Target, a STAS domain-containing protein from Pseudomonadota: MAAQKDHDADRITIGEDMTIYHAATQKQALIDALKASTRLEIDLSAVGEIDTAGFQLLVLVKREAQRLGKQAHIVAHSEAVRELLDFYNMAAEFGDPLLIPAAGA

Starting design, a 93-residue helical minibinder: SEEEKEEQRQFLIEALQLALRALARIEAAAEAGGPNSPYSEKQLKKLRKKGKRLTKNLLKADDEKLRKVAQAVVNGIDTRNYDETLRELKAAQ

This is the structural model for those sequences.
Amino acid sequence: MAAQKDHDADRITIGEDMTIYHAATQKQALIDALKASTRLEIDLSAVGEIDTAGFQLLVLVKREAQRLGKQAHIVAHSEAVRELLDFYNMAAEFGDPLLIPAAGA
Amino acid sequence: SEEEKEEQRQFLIEALQLALRALARIEAAAEAGGPNSPYSEKQLKKLRKKGKRLTKNLLKADDEKLRKVAQAVVNGIDTRNYDETLRELKAAQ
């Protein structure tokens, strides 16, 4: 019998734009946070700009979570992030295999 | 290091391929639907612009190979040559 608080959910907030200029640092931070948790909550509400490099980070984190048997969820979006996810989610309706679900998806 | 730079390049080329495949499938669906298309030309123009905007920063990357690939993506979207551009990106991998 485990004496355990429910704190399997760890939270990381990305406070910078998610662009190629920040991708290497943000990649390491996301992967480290994922390895340290069972269920990672990713707060993207402060992301002002996101480009293709930022999108690929989200794909990578979801793939790595699945590989490790862990969960990673985006729990908040800026408008820029929402618009990006909507763009890629439209592609999924036509069979594109590499999607990151929106928070709550 | 050169290994880290190459890994980042492959990572970002994959992301560009995803954007192109998204646009190619949407454009193909719009063409196949004809009058019943779920997408207006105004919507398609916005999606092409969004795809290019998502690659904008890569045009100024500190990696000449990546800059060239990003420019090829922009050109491919502008000319709607998705299959040819995807072949170019695969060759760059």

The site is a mostly helical face of the target. It offers hydrophobic side chains, including Ile20, Leu57, Leu60, Leu84, Phe87, Met90 and Phe94, alongside polar ones such as Glu49, Asp51, Thr52, Gln56 and Glu83. The binder meets it mainly with its first two helices.

All structures and binding outcomes here come from computational prediction, not from measurement. Each step applies mutations to the parent, meaning the best binder so far.

We begin with Tyr39Phe, in a binder loop where the tyrosine rests against target Met90 and Phe94. The variant's predicted grip is about as tight as before. Phenylalanine keeps both contacts, suggesting that the hydroxyl adds little. The parent stays.

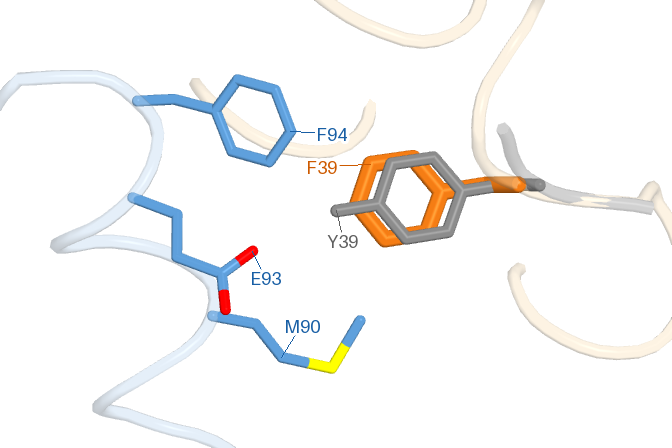
Tyr39Phe beside target Met90 and Phe94, with the old side chain gray, the new one orange and target residues blue. In every panel, a dashed line is a polar contact in that particular model; the discussion ignores those that don't recur across predictions.

Step two combines Ala15Gln and Gly51Leu. In the binder's first helix, Ala15 lies against target Thr52 and Gln56; in the second, Gly51 grazes target Phe87. Against the parent, the pair likely loses on binding and is dropped. The model cannot place this variant reliably, so its contacts are unknown. Either larger side chain may crowd the interface.

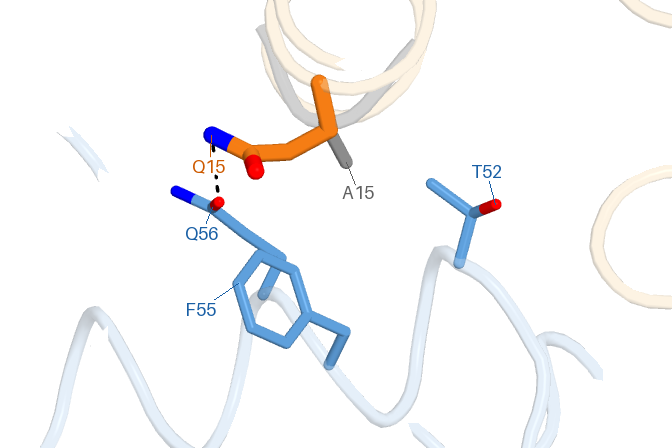
Ala15Gln with target Thr52, Phe55 and Gln56.

Next comes Ala19Leu, at a first-helix alanine that touches target Tyr88. In the prediction, this mutation strongly favors binding, and the variant becomes the parent. Leucine meets target Phe87, while binder Ala15 gains a backbone hydrogen bond to target Thr52. The larger side chain probably fills hydrophobic space that a methyl group leaves open.

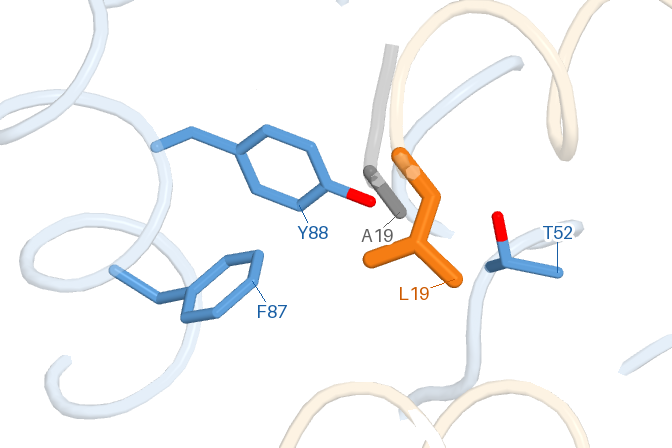
Ala19Leu with target Thr52, Phe87 and Tyr88.

Step four pairs Gln8Leu with Leu19Ala. In the first helix, Gln8 only brushes target Ile20, and Leu19 contacts target Phe87. So, variant versus parent: the variant is predicted to bind far more weakly, and we discard it. Leu8 remains peripheral. Ala19 touches target Phe87 and Tyr88, but the Ala15 hydrogen bond disappears. Given step three, losing the leucine's bulk is the likelier cause.

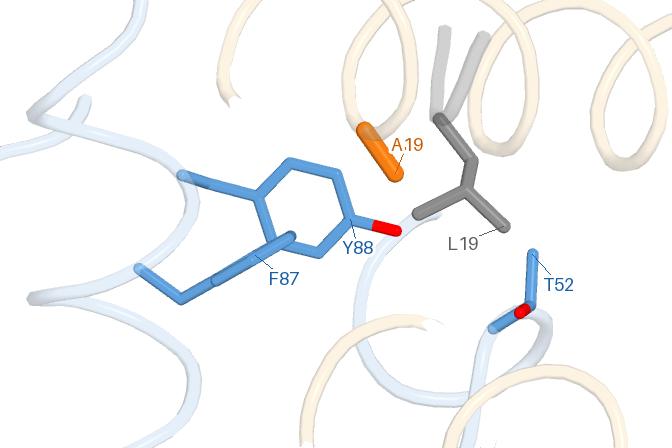
Leu19Ala with target Thr52, Phe87 and Tyr88.

Leu54Tyr and Leu58Phe both fall in the second helix. Leu54 touches target Asp51 and Phe87 and shares a backbone hydrogen bond with Thr52; Leu58 touches target Ile20 and Thr52. The modelled grip is tighter than before, and both mutations carry forward. Tyr54 keeps the backbone bond, lies against target Leu84 and Phe87, and hydrogen-bonds to the Leu84 backbone. Phe58 extends its reach to target Ala53. The rings plausibly fill the site better, though we cannot divide the credit.

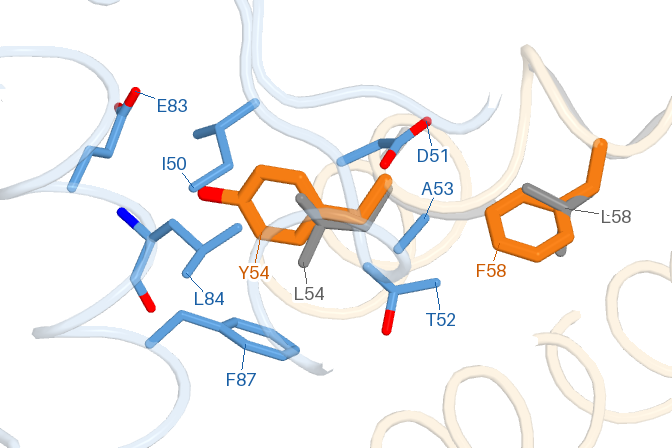
Leu54Tyr and Leu58Phe with target Asp51, Thr52, Ala53, Leu84 and Phe87.

Step six makes Gln8Met and Tyr54Gln. Gln8 now touches target Ala24, while Tyr54 links target Thr52, Leu84 and Phe87. Against the parent, the pair likely ties on binding, so nothing changes. Met8 adds target Ala23, and Gln54 contacts target Thr52 and Leu84 and hydrogen-bonds to Tyr88. A neutral hydrogen-bonding side chain may substitute for tyrosine, unless the methionine masks a cost.

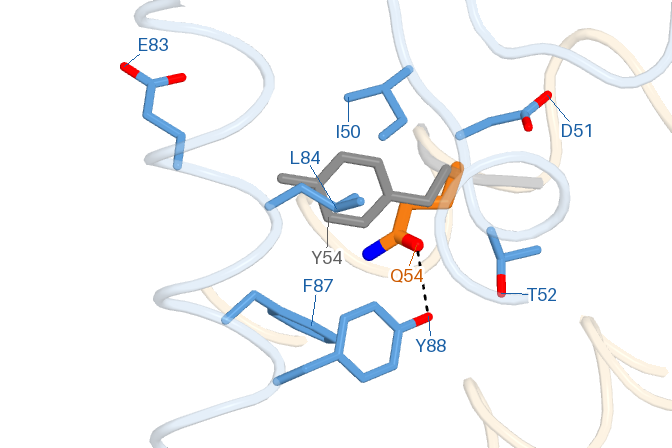
Tyr54Gln with target Thr52, Leu84, Phe87 and Tyr88.

Tyr54Leu and Phe58Ala replace the rings that contact target Leu84 and Phe87, and target Ile20, Thr52 and Ala53, respectively. Together they are predicted to strongly disfavor binding, and the parent stands. Leu54 touches target Asp51 and Phe87 without the tyrosine's hydrogen bonds, and Ala58 scarcely reaches Ile20. Lost packing and lost polar anchoring may both contribute.

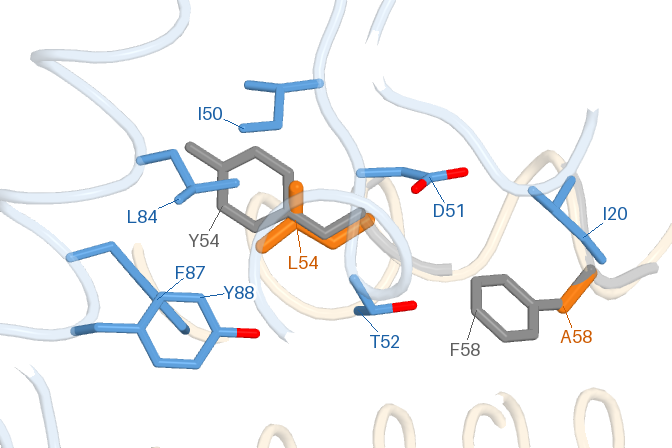
Tyr54Leu and Phe58Ala with target Ile20, Thr52, Leu84 and Phe87.

Asp83Glu alters the binder's fourth helix, at a residue with no lasting target contact. Set beside the parent, the variant is expected to bind about the same and is not kept. The glutamate also stays clear of the target. Salt bridges from binder Lys50 and Arg53 to the target's own Glu83 vanish, hinting that they contribute little.

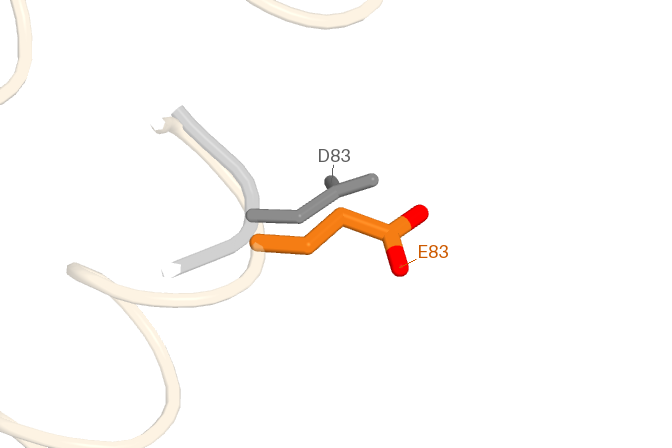
Asp83Glu on the binder, with no target residue close enough to draw.

Step nine joins Arg21Phe and Lys60Gln. Binder Arg21 has no persistent partner on the target, and Lys60 just skims target Tyr21. The predicted grip is essentially no tighter or looser, so the parent remains. Neither replacement finds a new partner, as we might expect at the margin of an interface.

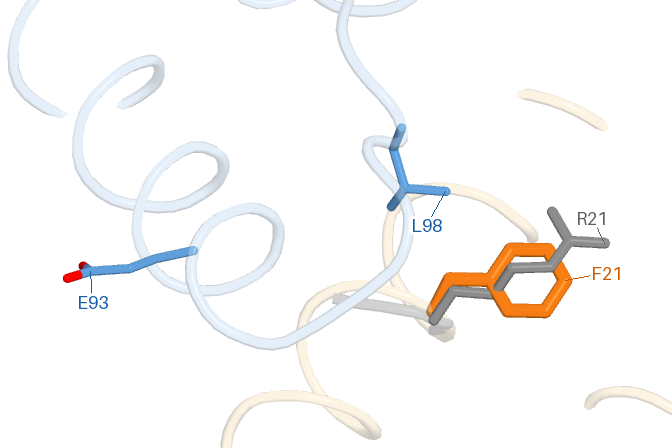
Arg21Phe with target Glu93 and Leu98.

Now consider Phe58Arg with Leu66Glu. Phe58 covers target Ile20, Thr52 and Ala53, while Leu66, in the third helix, lightly touches Ile20. Against the parent, the pair likely loses heavily on binding and is set aside. Arg58 retains only target Ile20, and Glu66 makes no stable contact. Charges probably suit this largely nonpolar patch poorly, although Glu66 could also disturb the binder's fold.

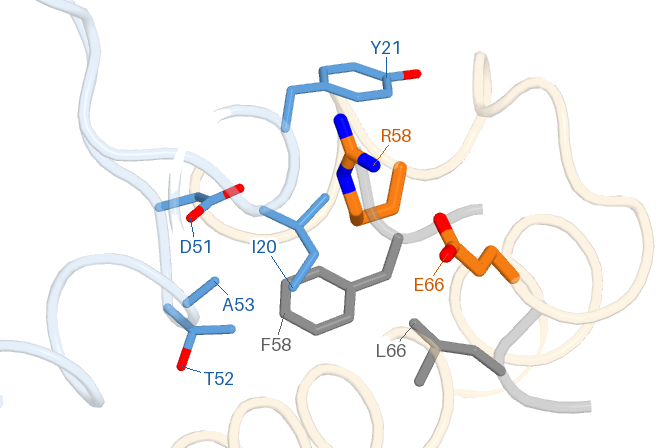
Phe58Arg and Leu66Glu with target Ile20, Thr52 and Ala53.

Step eleven brings Tyr54Glu and Ala61Met. Tyr54 sits against target Leu84 and Phe87, and Ala61, in a loop, is at the fringe of target Ile20. The combination strongly disfavors modelled binding and is not adopted. Met61 contacts target Ile20 more fully. Glu54 hydrogen-bonds to the target Thr52 backbone but leaves Leu84 and Phe87 for Asp51, where like charges may repel.

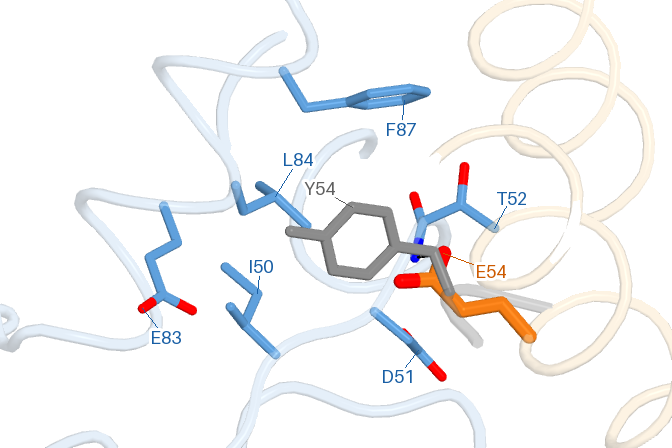
Tyr54Glu with target Asp51, Thr52, Leu84 and Phe87.

Tyr54Arg changes only that tyrosine, with its target Phe87 packing and its hydrogen bond to the Leu84 backbone. Compared with the parent, the variant is predicted to bind far more weakly, so tyrosine stays. Arginine preserves backbone bonding to target Thr52 and touches Leu84, but loses both of those other interactions. Since the glutamine variant ties without them, the arginine's charge or length may be the larger problem.

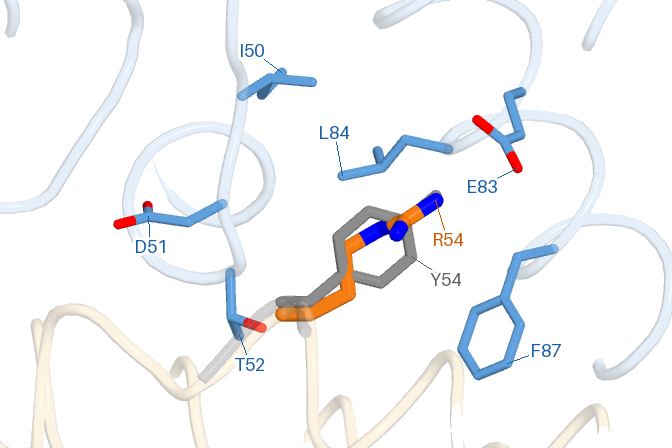
Tyr54Arg with target Thr52, Glu83, Leu84 and Phe87.

Leu19Tyr and Tyr54Ile change two residues that both lean on target Phe87. The computed grip is much looser than before, and neither mutation is kept. Tyr19 touches target Phe87 and Tyr88, while Ile54 touches Asp51 and Leu84 without hydrogen bonding. Binder Glu14 also loses its hydrogen bond to target Gln56. An oversized residue at 19, a missing polar anchor at 54, or both could be responsible.

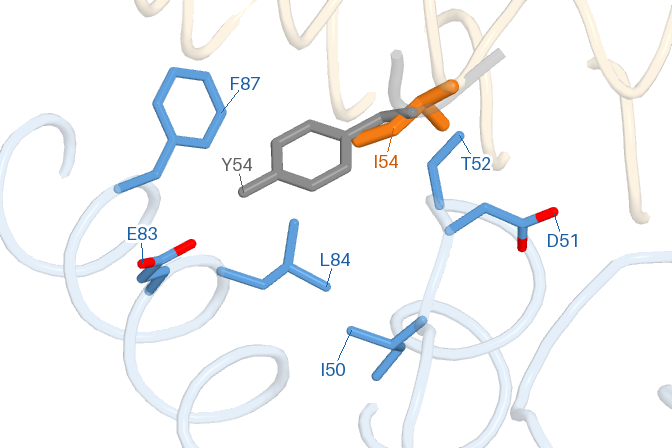
Tyr54Ile with target Asp51, Thr52, Leu84 and Phe87.

Step fourteen couples Phe11Tyr with Arg21Gln. In the first helix, Phe11 nestles against target Gln56, Leu57 and Leu60, while Arg21 has no regular contact. Against the parent, the pair likely loses on binding, and we pass it over. Gln21 stays unengaged. Tyr11 keeps the packing and adds hydrogen bonds to the target backbone, so the contacts do not explain the loss. Perhaps burying a hydroxyl costs more than those bonds repay.

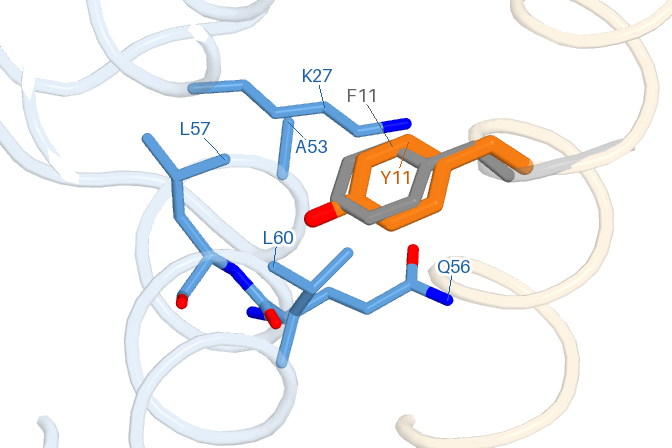
Phe11Tyr with target Gln56, Leu57 and Leu60.

Asn57Val replaces a second-helix asparagine that touches target Ile20 and Tyr21 and hydrogen-bonds to Glu49 and Asp51. This mutation is predicted to strongly disfavor binding, so the parent is retained. Valine merely rests on target Asp51, and binder residues 15 and 54 lose their backbone bonds to Thr52. The amide probably anchors this acidic loop in a way a hydrocarbon side chain cannot.

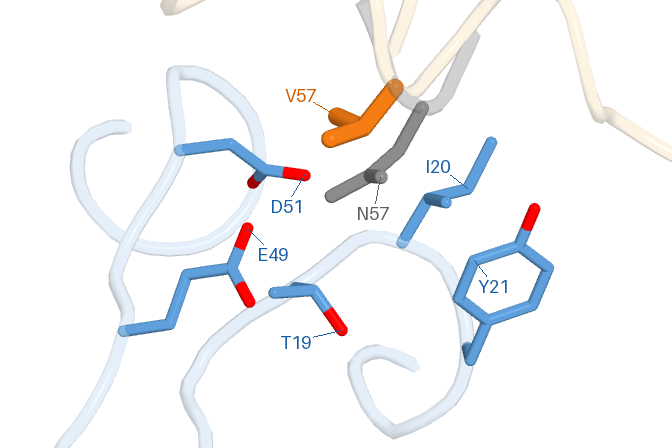
Asn57Val with target Ile20, Tyr21, Glu49 and Asp51.

Step sixteen combines Leu18Asn and Tyr39Phe. In this parent, first-helix Leu18 touches target Phe55, and Tyr39 touches target Met90. So, variant versus parent: the variant is predicted to bind tighter, and it takes over. Asn18 hydrogen-bonds to target Gln56, Phe39 contacts both Met90 and Phe94, and binder Gln8 gains a hydrogen bond to target Lys27. The earlier tie for Tyr39Phe points toward the asparagine, but that comparison uses a different parent, so the credit remains uncertain.

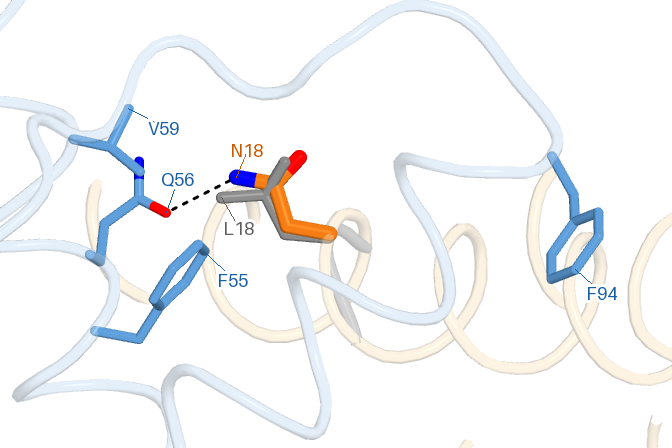
Leu18Asn with target Phe55, Gln56 and Val59.

The best design overall carries Leu18Asn, Ala19Leu, Tyr39Phe, Leu54Tyr and Leu58Phe. Its interface is confidently modelled, and its predicted binding is far stronger than that of the starting design.

Final sequence: SEEEKEEQRQFLIEALQNLLRALARIEAAAEAGGPNSPFSEKQLKKLRKKGKRYTKNFLKADDEKLRKVAQAVVNGIDTRNYDETLRELKAAQ

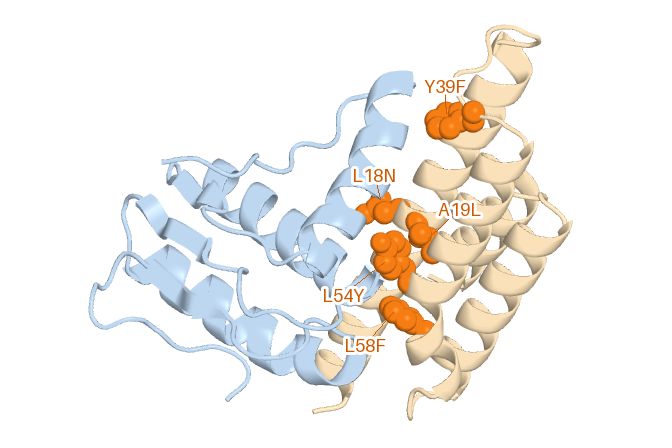
The final complex, with the target pale blue, the binder pale orange and side chains that differ from the start as orange spheres.

What does this target want? The predictions favor hydrophobic packing held in place by neutral hydrogen-bonding side chains. On the binder, that means leucine at 19 against target Phe87 and asparagine at 57 against target Glu49 and Asp51, the positions best supported by single mutations along with 54. There, tyrosine suits target Leu84 and Phe87, and glutamine may be tolerated.

With evidence only from paired mutations, the predictions also favor phenylalanine at 58 over target Ile20 and Ala53, phenylalanine at 11 against target Leu57 and Leu60, and asparagine at 18 beside target Gln56. An aromatic ring at 39 covers target Met90 and Phe94, while binder positions 21, 60 and 83 appear permissive.

The predictions argue against shrinking 19, putting arginine at 54 or replacing the amide at 57 with valine. Less certainly, they warn against glutamate or aliphatic residues at 54, a small or charged residue at 58, a hydroxyl at 11, and enlarging 15 and 51 together.